The target is a cystatin domain-containing protein from Dovyalis caffra.

Target sequence: MTVMMVDAVLPGWTPIEDLKDKHVVDIANFAITEYNKEAQAKLELDCVVKGDSLQVKTGALYRLVLAVKEEPDKKYVTGVYESLNNFKTLVYFDPDEVN

Starting binder, a nanobody numbered sequentially along its chain: EVQLLESGGGLVQAGDSLRLSCAASGRTSSILAMGWFRQAPGKEREFVAAINRYDGDTYYADSVKGRFTISRDNAKNTVYLQMNSLKPEDTAIYYCAARLFSSYSNTLGPSADDYWGQGTQVTVSS

Computed backbone of the complex, before any changes:
Amino acid sequence: MTVMMVDAVLPGWTPIEDLKDKHVVDIANFAITEYNKEAQAKLELDCVVKGDSLQVKTGALYRLVLAVKEEPDKKYVTGVYESLNNFKTLVYFDPDEVN
Amino acid sequence: EVQLLESGGGLVQAGDSLRLSCAASGRTSSILAMGWFRQAPGKEREFVAAINRYDGDTYYADSVKGRFTISRDNAKNTVYLQMNSLKPEDTAIYYCAARLFSSYSNTLGPSADDYWGQGTQVTVSS
């Protein structure tokens, strides 16, 4: 009710227009590298299928949907936080569960 | 994957202060923002306050601005709601909520993807 009358909302995620941008690909490869270490996997990036980003005072947040070379029928979803000093943290990396 | 535990509710008199706490556990690194909603009997759950995990930006409902303050301790995965100058109309069950990094909701209102605590009762007598 009163919340719907307030224009103060959480910042919106912005779609990534250039999915082949070098930095976006670097984020995707970082996520795969961290997942491979933790899961003892050998995924290789095929492409970034879609994604969005969110700028915050302390850095940037990325959400990406990834295709990998080893599993052409599967997608993965990943979230990465990158600080202003370019330190990256893998927040999540999971199969994209599609019905 | 995320559990939320509220504490600090109770019965107080108008004009009093009360501090609520909400501790998150589980996959807390996935949390983008935490906040508080409240629900009075016969009413819909309404937004009270929220804080972003990554930059500390805060958001408040107009009805509580200047009286309530949300804060965080990221090391403890805990948020606090300091409620000052309480009024009888603040009487409600207060729910802690967490919005995940992976959620596509962009609003302060409730989302199906949000995680919720069980609530803590705040009663303000006149």

All structures and binding outcomes here are computed predictions, and none has been measured in an experiment.

Round 1 makes two swaps in the binder, Tyr54→Arg in CDR2 and Ser103→Phe in CDR3. Tyr54 lies against the target's Leu61 and Tyr81 and makes a backbone hydrogen bond with its Thr58, while Ser103 makes one with target Arg63. Computed binding drops sharply, and the starting design remains the parent, the best design so far. The variant cannot be placed reliably on the target, and the two swaps cannot be judged separately.

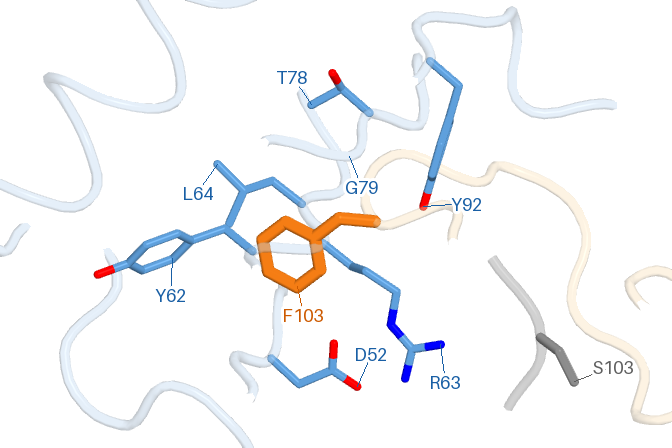
Ser103→Phe, with the variant laid onto the earlier design's pose near target Asp52, Arg63 and Tyr92; the old side chain is gray, the new one orange and the target's residues blue. These views use one predicted model apiece and draw its polar contacts as dashes; the text goes by what most predictions agree on, which may be fewer bonds.

Round 2 pairs Tyr54→Arg with Tyr104→Pro, replacing the ring beside target Leu61 and Tyr81 and a CDR3 ring resting on target Arg63. The pair is predicted to weaken binding and is dropped. Again no dependable pose emerges. Arginine may suit the greasy patch poorly, but proline could also distort the loop.

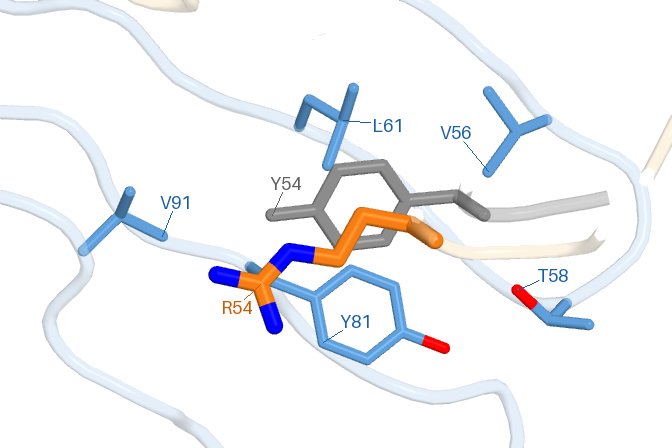
Tyr54→Arg beside target Thr58, Leu61 and Tyr81.

Round 3 tries Leu32→Val in CDR1 with Ser102→Val in CDR3. Leu32 only grazes the target's Trp13, Leu54 and Leu61, and Ser102 sits against its Tyr92. The variant scores far below the parent and is set aside. Its position on the target is uncertain, so contacts cannot show which swap is responsible.

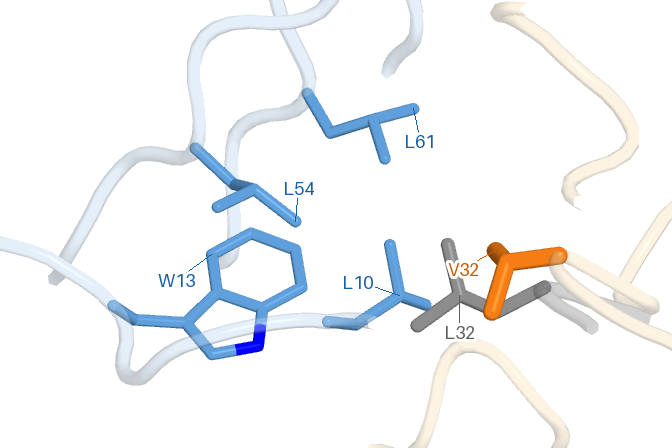
Leu32→Val near target Trp13, Leu54 and Leu61.

Round 4 tests Tyr54→Asp alone, at the site formed by target Thr58, Leu61 and Tyr81. The modelled interaction gets much weaker, and tyrosine stays. There is no trustworthy pose to inspect, but a short, charged side chain probably cannot replace a ring that covers a hydrophobic surface.

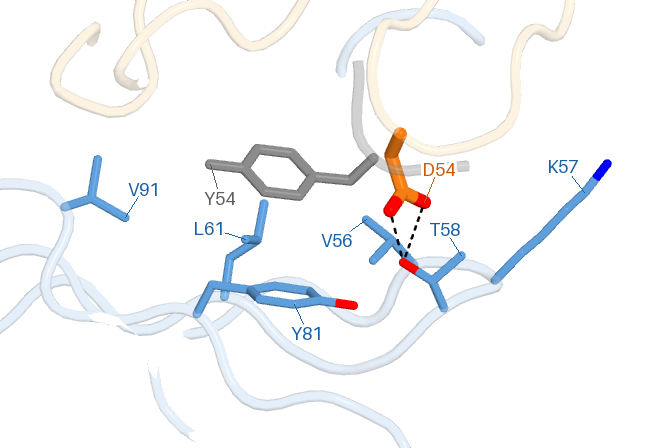
Tyr54→Asp with target Thr58, Leu61 and Tyr81.

Round 5 makes the CDR3 swap Leu108→Val, shortening a side chain that touches target Val9. Computed binding is essentially unchanged, so the parent stands. Valine meets target Leu10 instead, apparently trading one hydrophobic contact for a similar one.

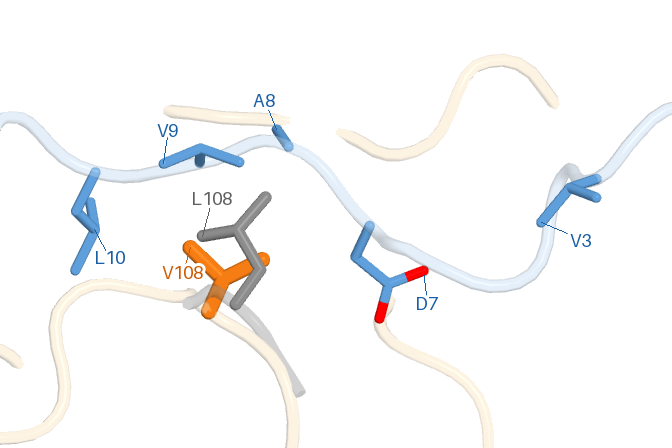
Leu108→Val next to target Val9 and Leu10.

In round 6 the swap is Phe101→Thr. This CDR3 ring contacts the target's Trp13, Leu61, Arg63, Gly79, Val91 and Tyr92, and has a backbone hydrogen bond with Arg63. The variant scores level with the parent and is not kept. Threonine preserves that bond and the contacts with Trp13, Val91 and Tyr92. Elsewhere, binder Phe47 reaches target Val6 and binder Asp55 leaves target Val56. Despite its many neighbors, the ring seems dispensable.

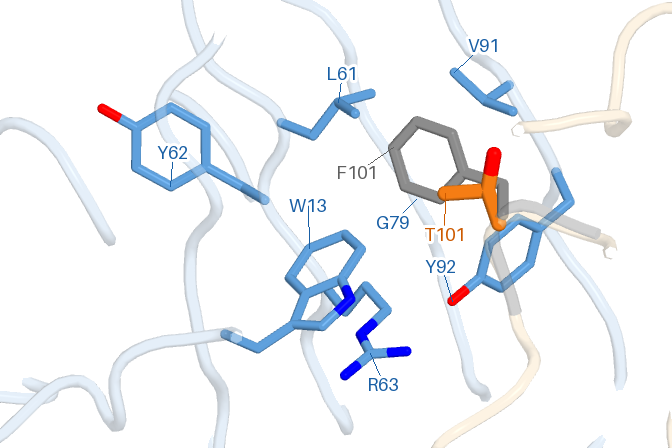
Phe101→Thr among target Trp13, Leu61, Arg63, Val91 and Tyr92.

Round 7 brings Tyr54→Trp, enlarging the ring that meets target Thr58, Leu61 and Tyr81. Predicted binding holds steady, and the parent is retained. Tryptophan keeps those interactions and adds target Val91. The site appears to accept either aromatic residue without rewarding the larger one.

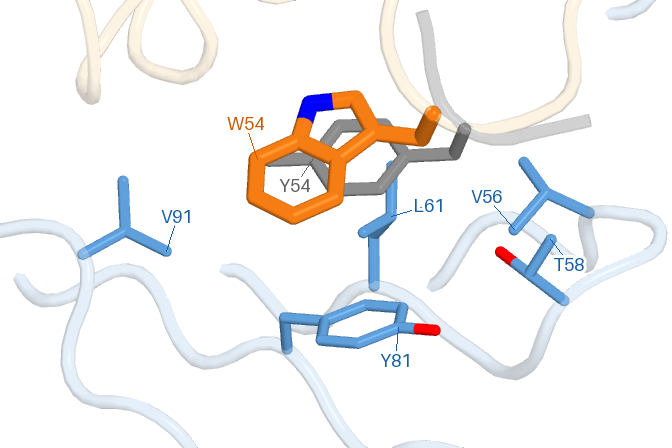
Tyr54→Trp alongside target Leu61, Tyr81 and Val91.

Round 8 introduces Gly109→Asp at a CDR3 position with no lasting target contact. Computed binding goes down, and glycine stays. The aspartate finds no partner either, but the binder shifts. Its Ala97 and Arg99 reach target Met5 and Val6, and its Ser102 gains a backbone hydrogen bond with target Tyr92, while its Phe101 loses the one with target Arg63. The cost may come indirectly, through a change in loop shape.

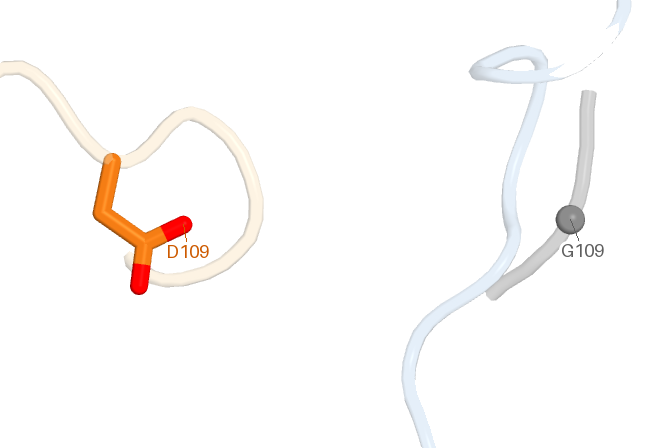
Gly109→Asp, with the old binder laid onto the new pose and no target residue close enough to draw.

Round 9 tries Ser111→Asp, also at a CDR3 position that stays clear of the target. The swap is predicted to strengthen binding, and this variant becomes the parent. Asp111 makes no steady contact, so the interface does not explain the gain.

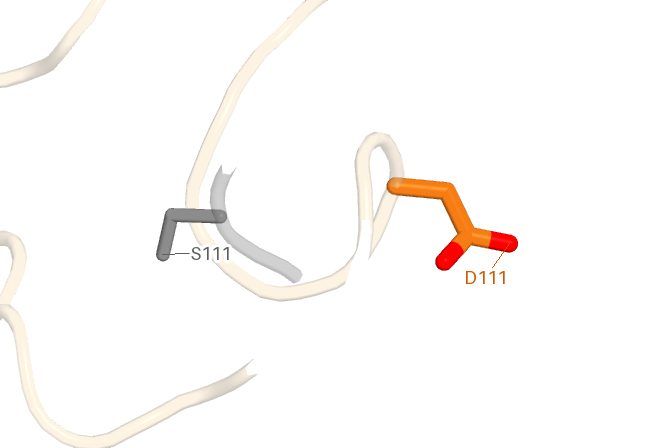
Ser111→Asp, with the old binder laid onto the new pose and no target residue within drawing range.

Round 10 applies Ser102→Ile to the residue lying against target Tyr92. The modelled interaction gets weaker, and the swap is discarded. In a shifted pose, isoleucine only brushes target Arg63 and Tyr92. Binder Arg99 gains a salt bridge with target Asp7, but binder Phe101 and Ser103 lose their backbone hydrogen bonds with Arg63. In this parent, the bulkier residue may unseat the loop with little in return.

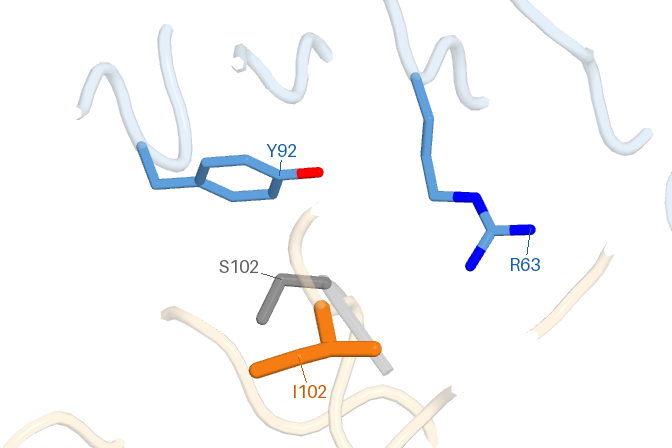
Ser102→Ile near target Arg63 and Tyr92.

Round 11 tests Phe101→Val, removing the ring among target Trp13, Leu61, Arg63, Gly79, Val91 and Tyr92. Computed binding goes up, and Val101 joins Asp111 in the parent. Valine keeps the backbone hydrogen bond with Arg63 and every neighbor except Gly79, while binder Tyr54 gains target Val56. A compact hydrophobic residue probably fits more easily than the ring. Unlike the similarly shaped but polar threonine, it also stays in contact with target Leu61.

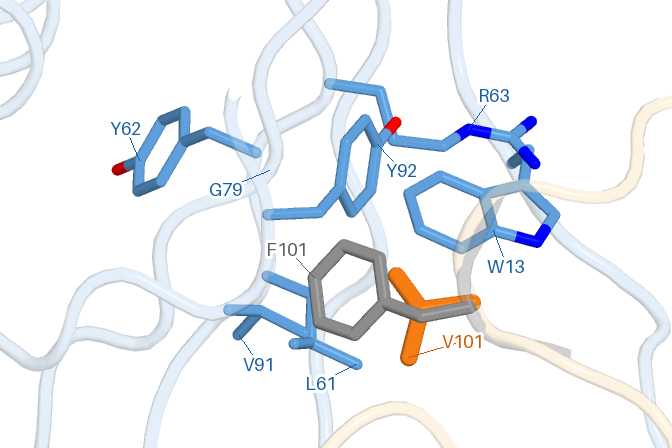
Phe101→Val surrounded by target Trp13, Leu61, Arg63, Val91 and Tyr92.

Round 12 repeats Ser102→Ile in this parent, where the serine still touches target Tyr92. The variant scores below the parent and is dropped. Isoleucine holds on to Tyr92, but the pose moves, bringing binder Phe47 onto target Val9 and breaking the backbone hydrogen bond between binder Ser103 and target Arg63. Once more, the displacement seems to go uncompensated.

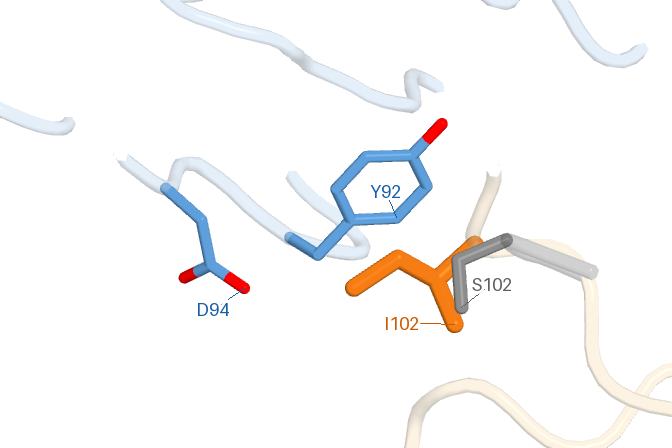
Ser102→Ile beside target Tyr92 and Asp94.

Round 13 combines Tyr59→Gln in CDR2 with Ser103→Tyr. Tyr59 covers target Ala8 and Val9, and Ser103 has its backbone hydrogen bond with target Arg63. Together they are predicted to weaken binding, and neither is kept. Gln59 retains only Val9. Tyr103 keeps the bond, reaches target Val77 and Tyr92, and hydrogen bonds to target Asp94. However, the binder moves, and its Val101 loses both target Leu61 and the backbone bond with Arg63. New contacts at the edge may not repay losses at the center.

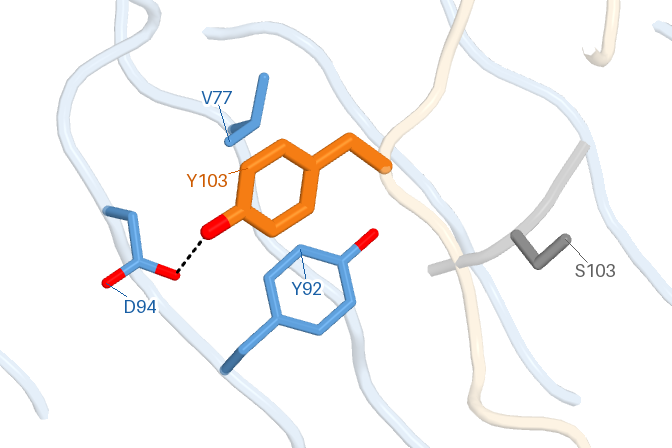
Ser103→Tyr near target Val77, Tyr92 and Asp94, with the old binder laid onto the new pose.

Round 14 makes Ser30→Ile in CDR1 and Asn106→Ser in CDR3. The old residues have only glancing contacts, with target Val91 and Val6 respectively. The modelled interaction gets stronger, and both swaps are carried forward. Ile30 settles against target Tyr92, while Ser106 just skims target Asp7. The new hydrophobic contact is a plausible cause, though neither swap is tested alone.

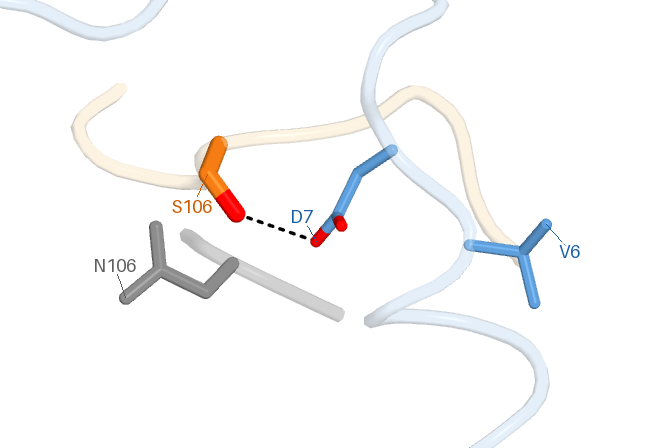
Asn106→Ser near target Val6 and Asp7.

Round 15 combines Ile30→Pro, Ser102→Ile and Tyr104→Gln. Ile30 and Ser102 both touch target Tyr92, and Tyr104 leans on target Arg63. Computed binding falls steeply, leaving the parent in place. The pose shifts, and although Ile102 stays on Tyr92, Pro30 scarcely reaches target Val91 and Gln104 has no stable partner. The lost packing probably contributes, but the blame cannot be divided.

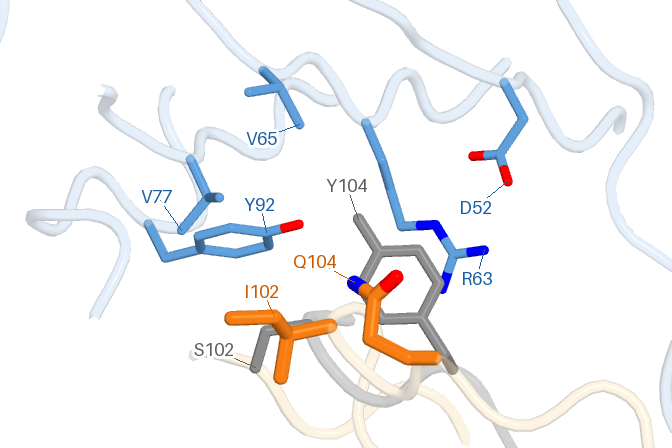
Ser102→Ile and Tyr104→Gln near target Arg63, Val77 and Tyr92.

Round 16 tries Ala50→Leu, Gly109→Val and Asp111→Asn. Ala50, in CDR2, lightly touches target Val9, while the other two have no steady contact. The modelled interaction is about as strong as before, so the parent stays. In an altered pose, Val109 meets target Leu10, Leu50 grazes it and Asn111 remains free. Binder Leu32 and Asp55 gain target Trp13 and Val56, and binder Tyr59 moves from target Val9 to Pro11. Gains and losses may simply cancel.

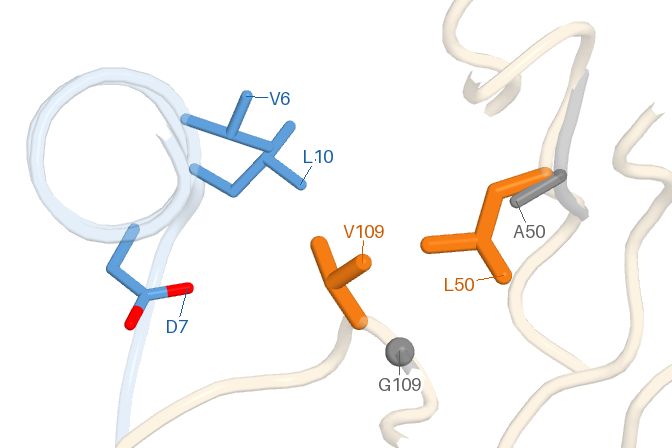
Gly109→Val and Ala50→Leu near target Val6, Asp7 and Leu10, with the old binder laid onto the new pose.

Round 17 brings together Asn52→Phe in CDR2 and Ser102→Ile and Asp114→Trp in CDR3. Asn52 hardly reaches target Val56, Ser102 touches target Tyr92, and Asp114 has no lasting partner. The variant scores above the parent and replaces it. The binder repositions, with Phe52 on target Leu10 and Pro11, Trp114 on target Val6 and Leu10, and Ile102 on Tyr92. Binder Phe37 also reaches Val6, and binder Leu32 and Asp55 gain target Trp13 and Val56.

Binder Ser103 loses its backbone bond with target Arg63, and binder Tyr104 leaves that residue too. The new rings may outweigh these losses by covering the target's hydrophobic N-terminal stretch. No swap can take sole credit, least of all Ile102, which lowers predicted binding when tried alone.

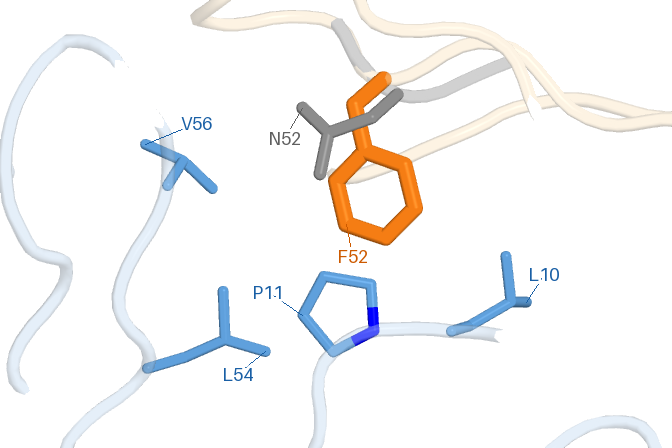
Asn52→Phe near target Leu10, Pro11, Leu54 and Val56.

Round 18 tests Leu32→Val alone, with the leucine now resting on target Trp13 and Leu54. The swap is predicted to weaken binding greatly, and leucine stays. Valine touches target Leu61 instead, while binder Val101 loses Leu61 and binder Phe47 gains target Val9. Leucine's extra reach seems necessary here, which could also account for round 3.

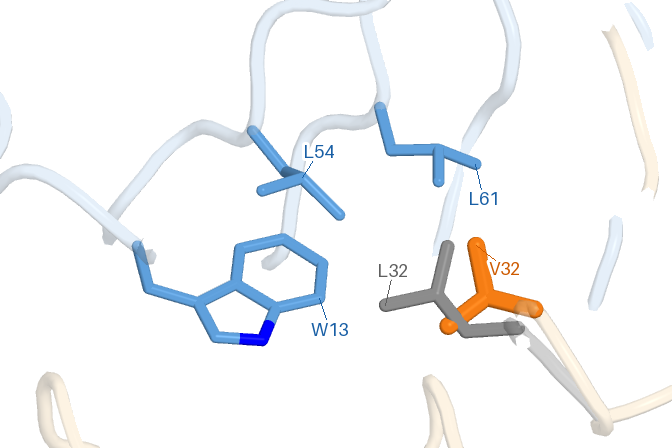
Leu32→Val among target Trp13, Leu54 and Leu61.

Round 19 pairs Asp55→His with Val101→Ala. Asp55, in CDR2, lies along target Val56, Lys57 and Thr58 and hydrogen bonds to the Lys57 backbone. Val101 fills the site among target Trp13, Leu61, Arg63, Val91 and Tyr92, with its backbone bond to Arg63. The variant scores far below the parent and is dropped. His55 touches only target Thr58 and Tyr81, Ala101 holds only Tyr92, and binder Tyr54 loses its bond with Thr58. Alanine is probably too small, but the disturbed CDR2 loop may matter as much.

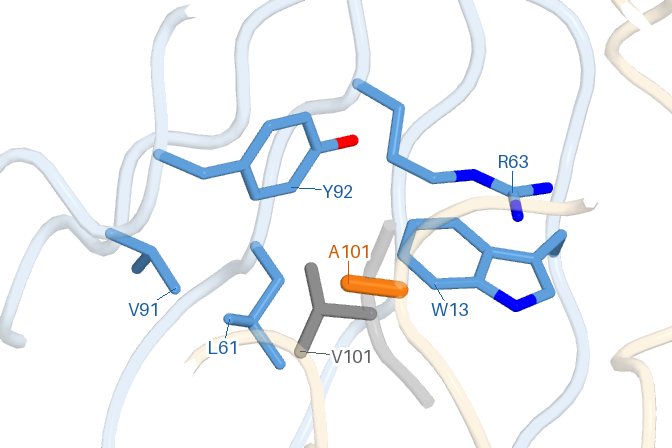
Val101→Ala with target Trp13, Leu61, Arg63, Val91 and Tyr92.

The best design overall comes from round 17 and carries Ser30→Ile, Asn52→Phe, Phe101→Val, Ser102→Ile, Asn106→Ser, Ser111→Asp and Asp114→Trp. It scores far above the start, and its interface is predicted with confidence.

Its sequence: EVQLLESGGGLVQAGDSLRLSCAASGRTSIILAMGWFRQAPGKEREFVAAIFRYDGDTYYADSVKGRFTISRDNAKNTVYLQMNSLKPEDTAIYYCAARLVISYSSTLGPDADWYWGQGTQVTVSS

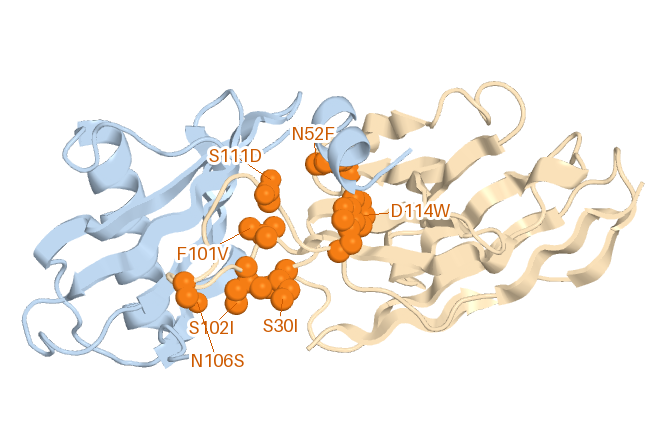
The whole final complex, with the target pale blue, the binder pale orange and side chains that differ from the start shown as orange spheres.

The predictions favor a binder that covers the target's hydrophobic surfaces with side chains of well-matched size. Binder position 32 does better with leucine than valine against target Trp13 and Leu54. Position 101 favors compact, nonpolar valine among target Trp13, Leu61, Val91 and Tyr92, with a backbone hydrogen bond to target Arg63. Position 54 favors tyrosine or tryptophan over target Leu61 and Tyr81.

The best model also covers target Val6, Val9, Leu10 and Pro11 with aromatic residues at binder positions 37, 47, 52, 59 and 114, and places binder Ile30 against target Tyr92. Polar contacts line the edges: binder Asp55 and Asp57 engage target Lys57, binder Arg27 pairs with target Asp94, and binder Ser105 hydrogen bonds to target Lys50 and Asp96. The individual worth of these contacts is untested. Binder Asp111 helps the prediction when introduced, but ends up near the like-charged target Asp7 and deserves a second look.

The predictions argue against charge at binder position 54, shortening Leu32, aspartate at 109 and isoleucine at 102 on its own. More tentatively, they disfavor alanine at 101 and bulky rings at 103, both tried only alongside other swaps.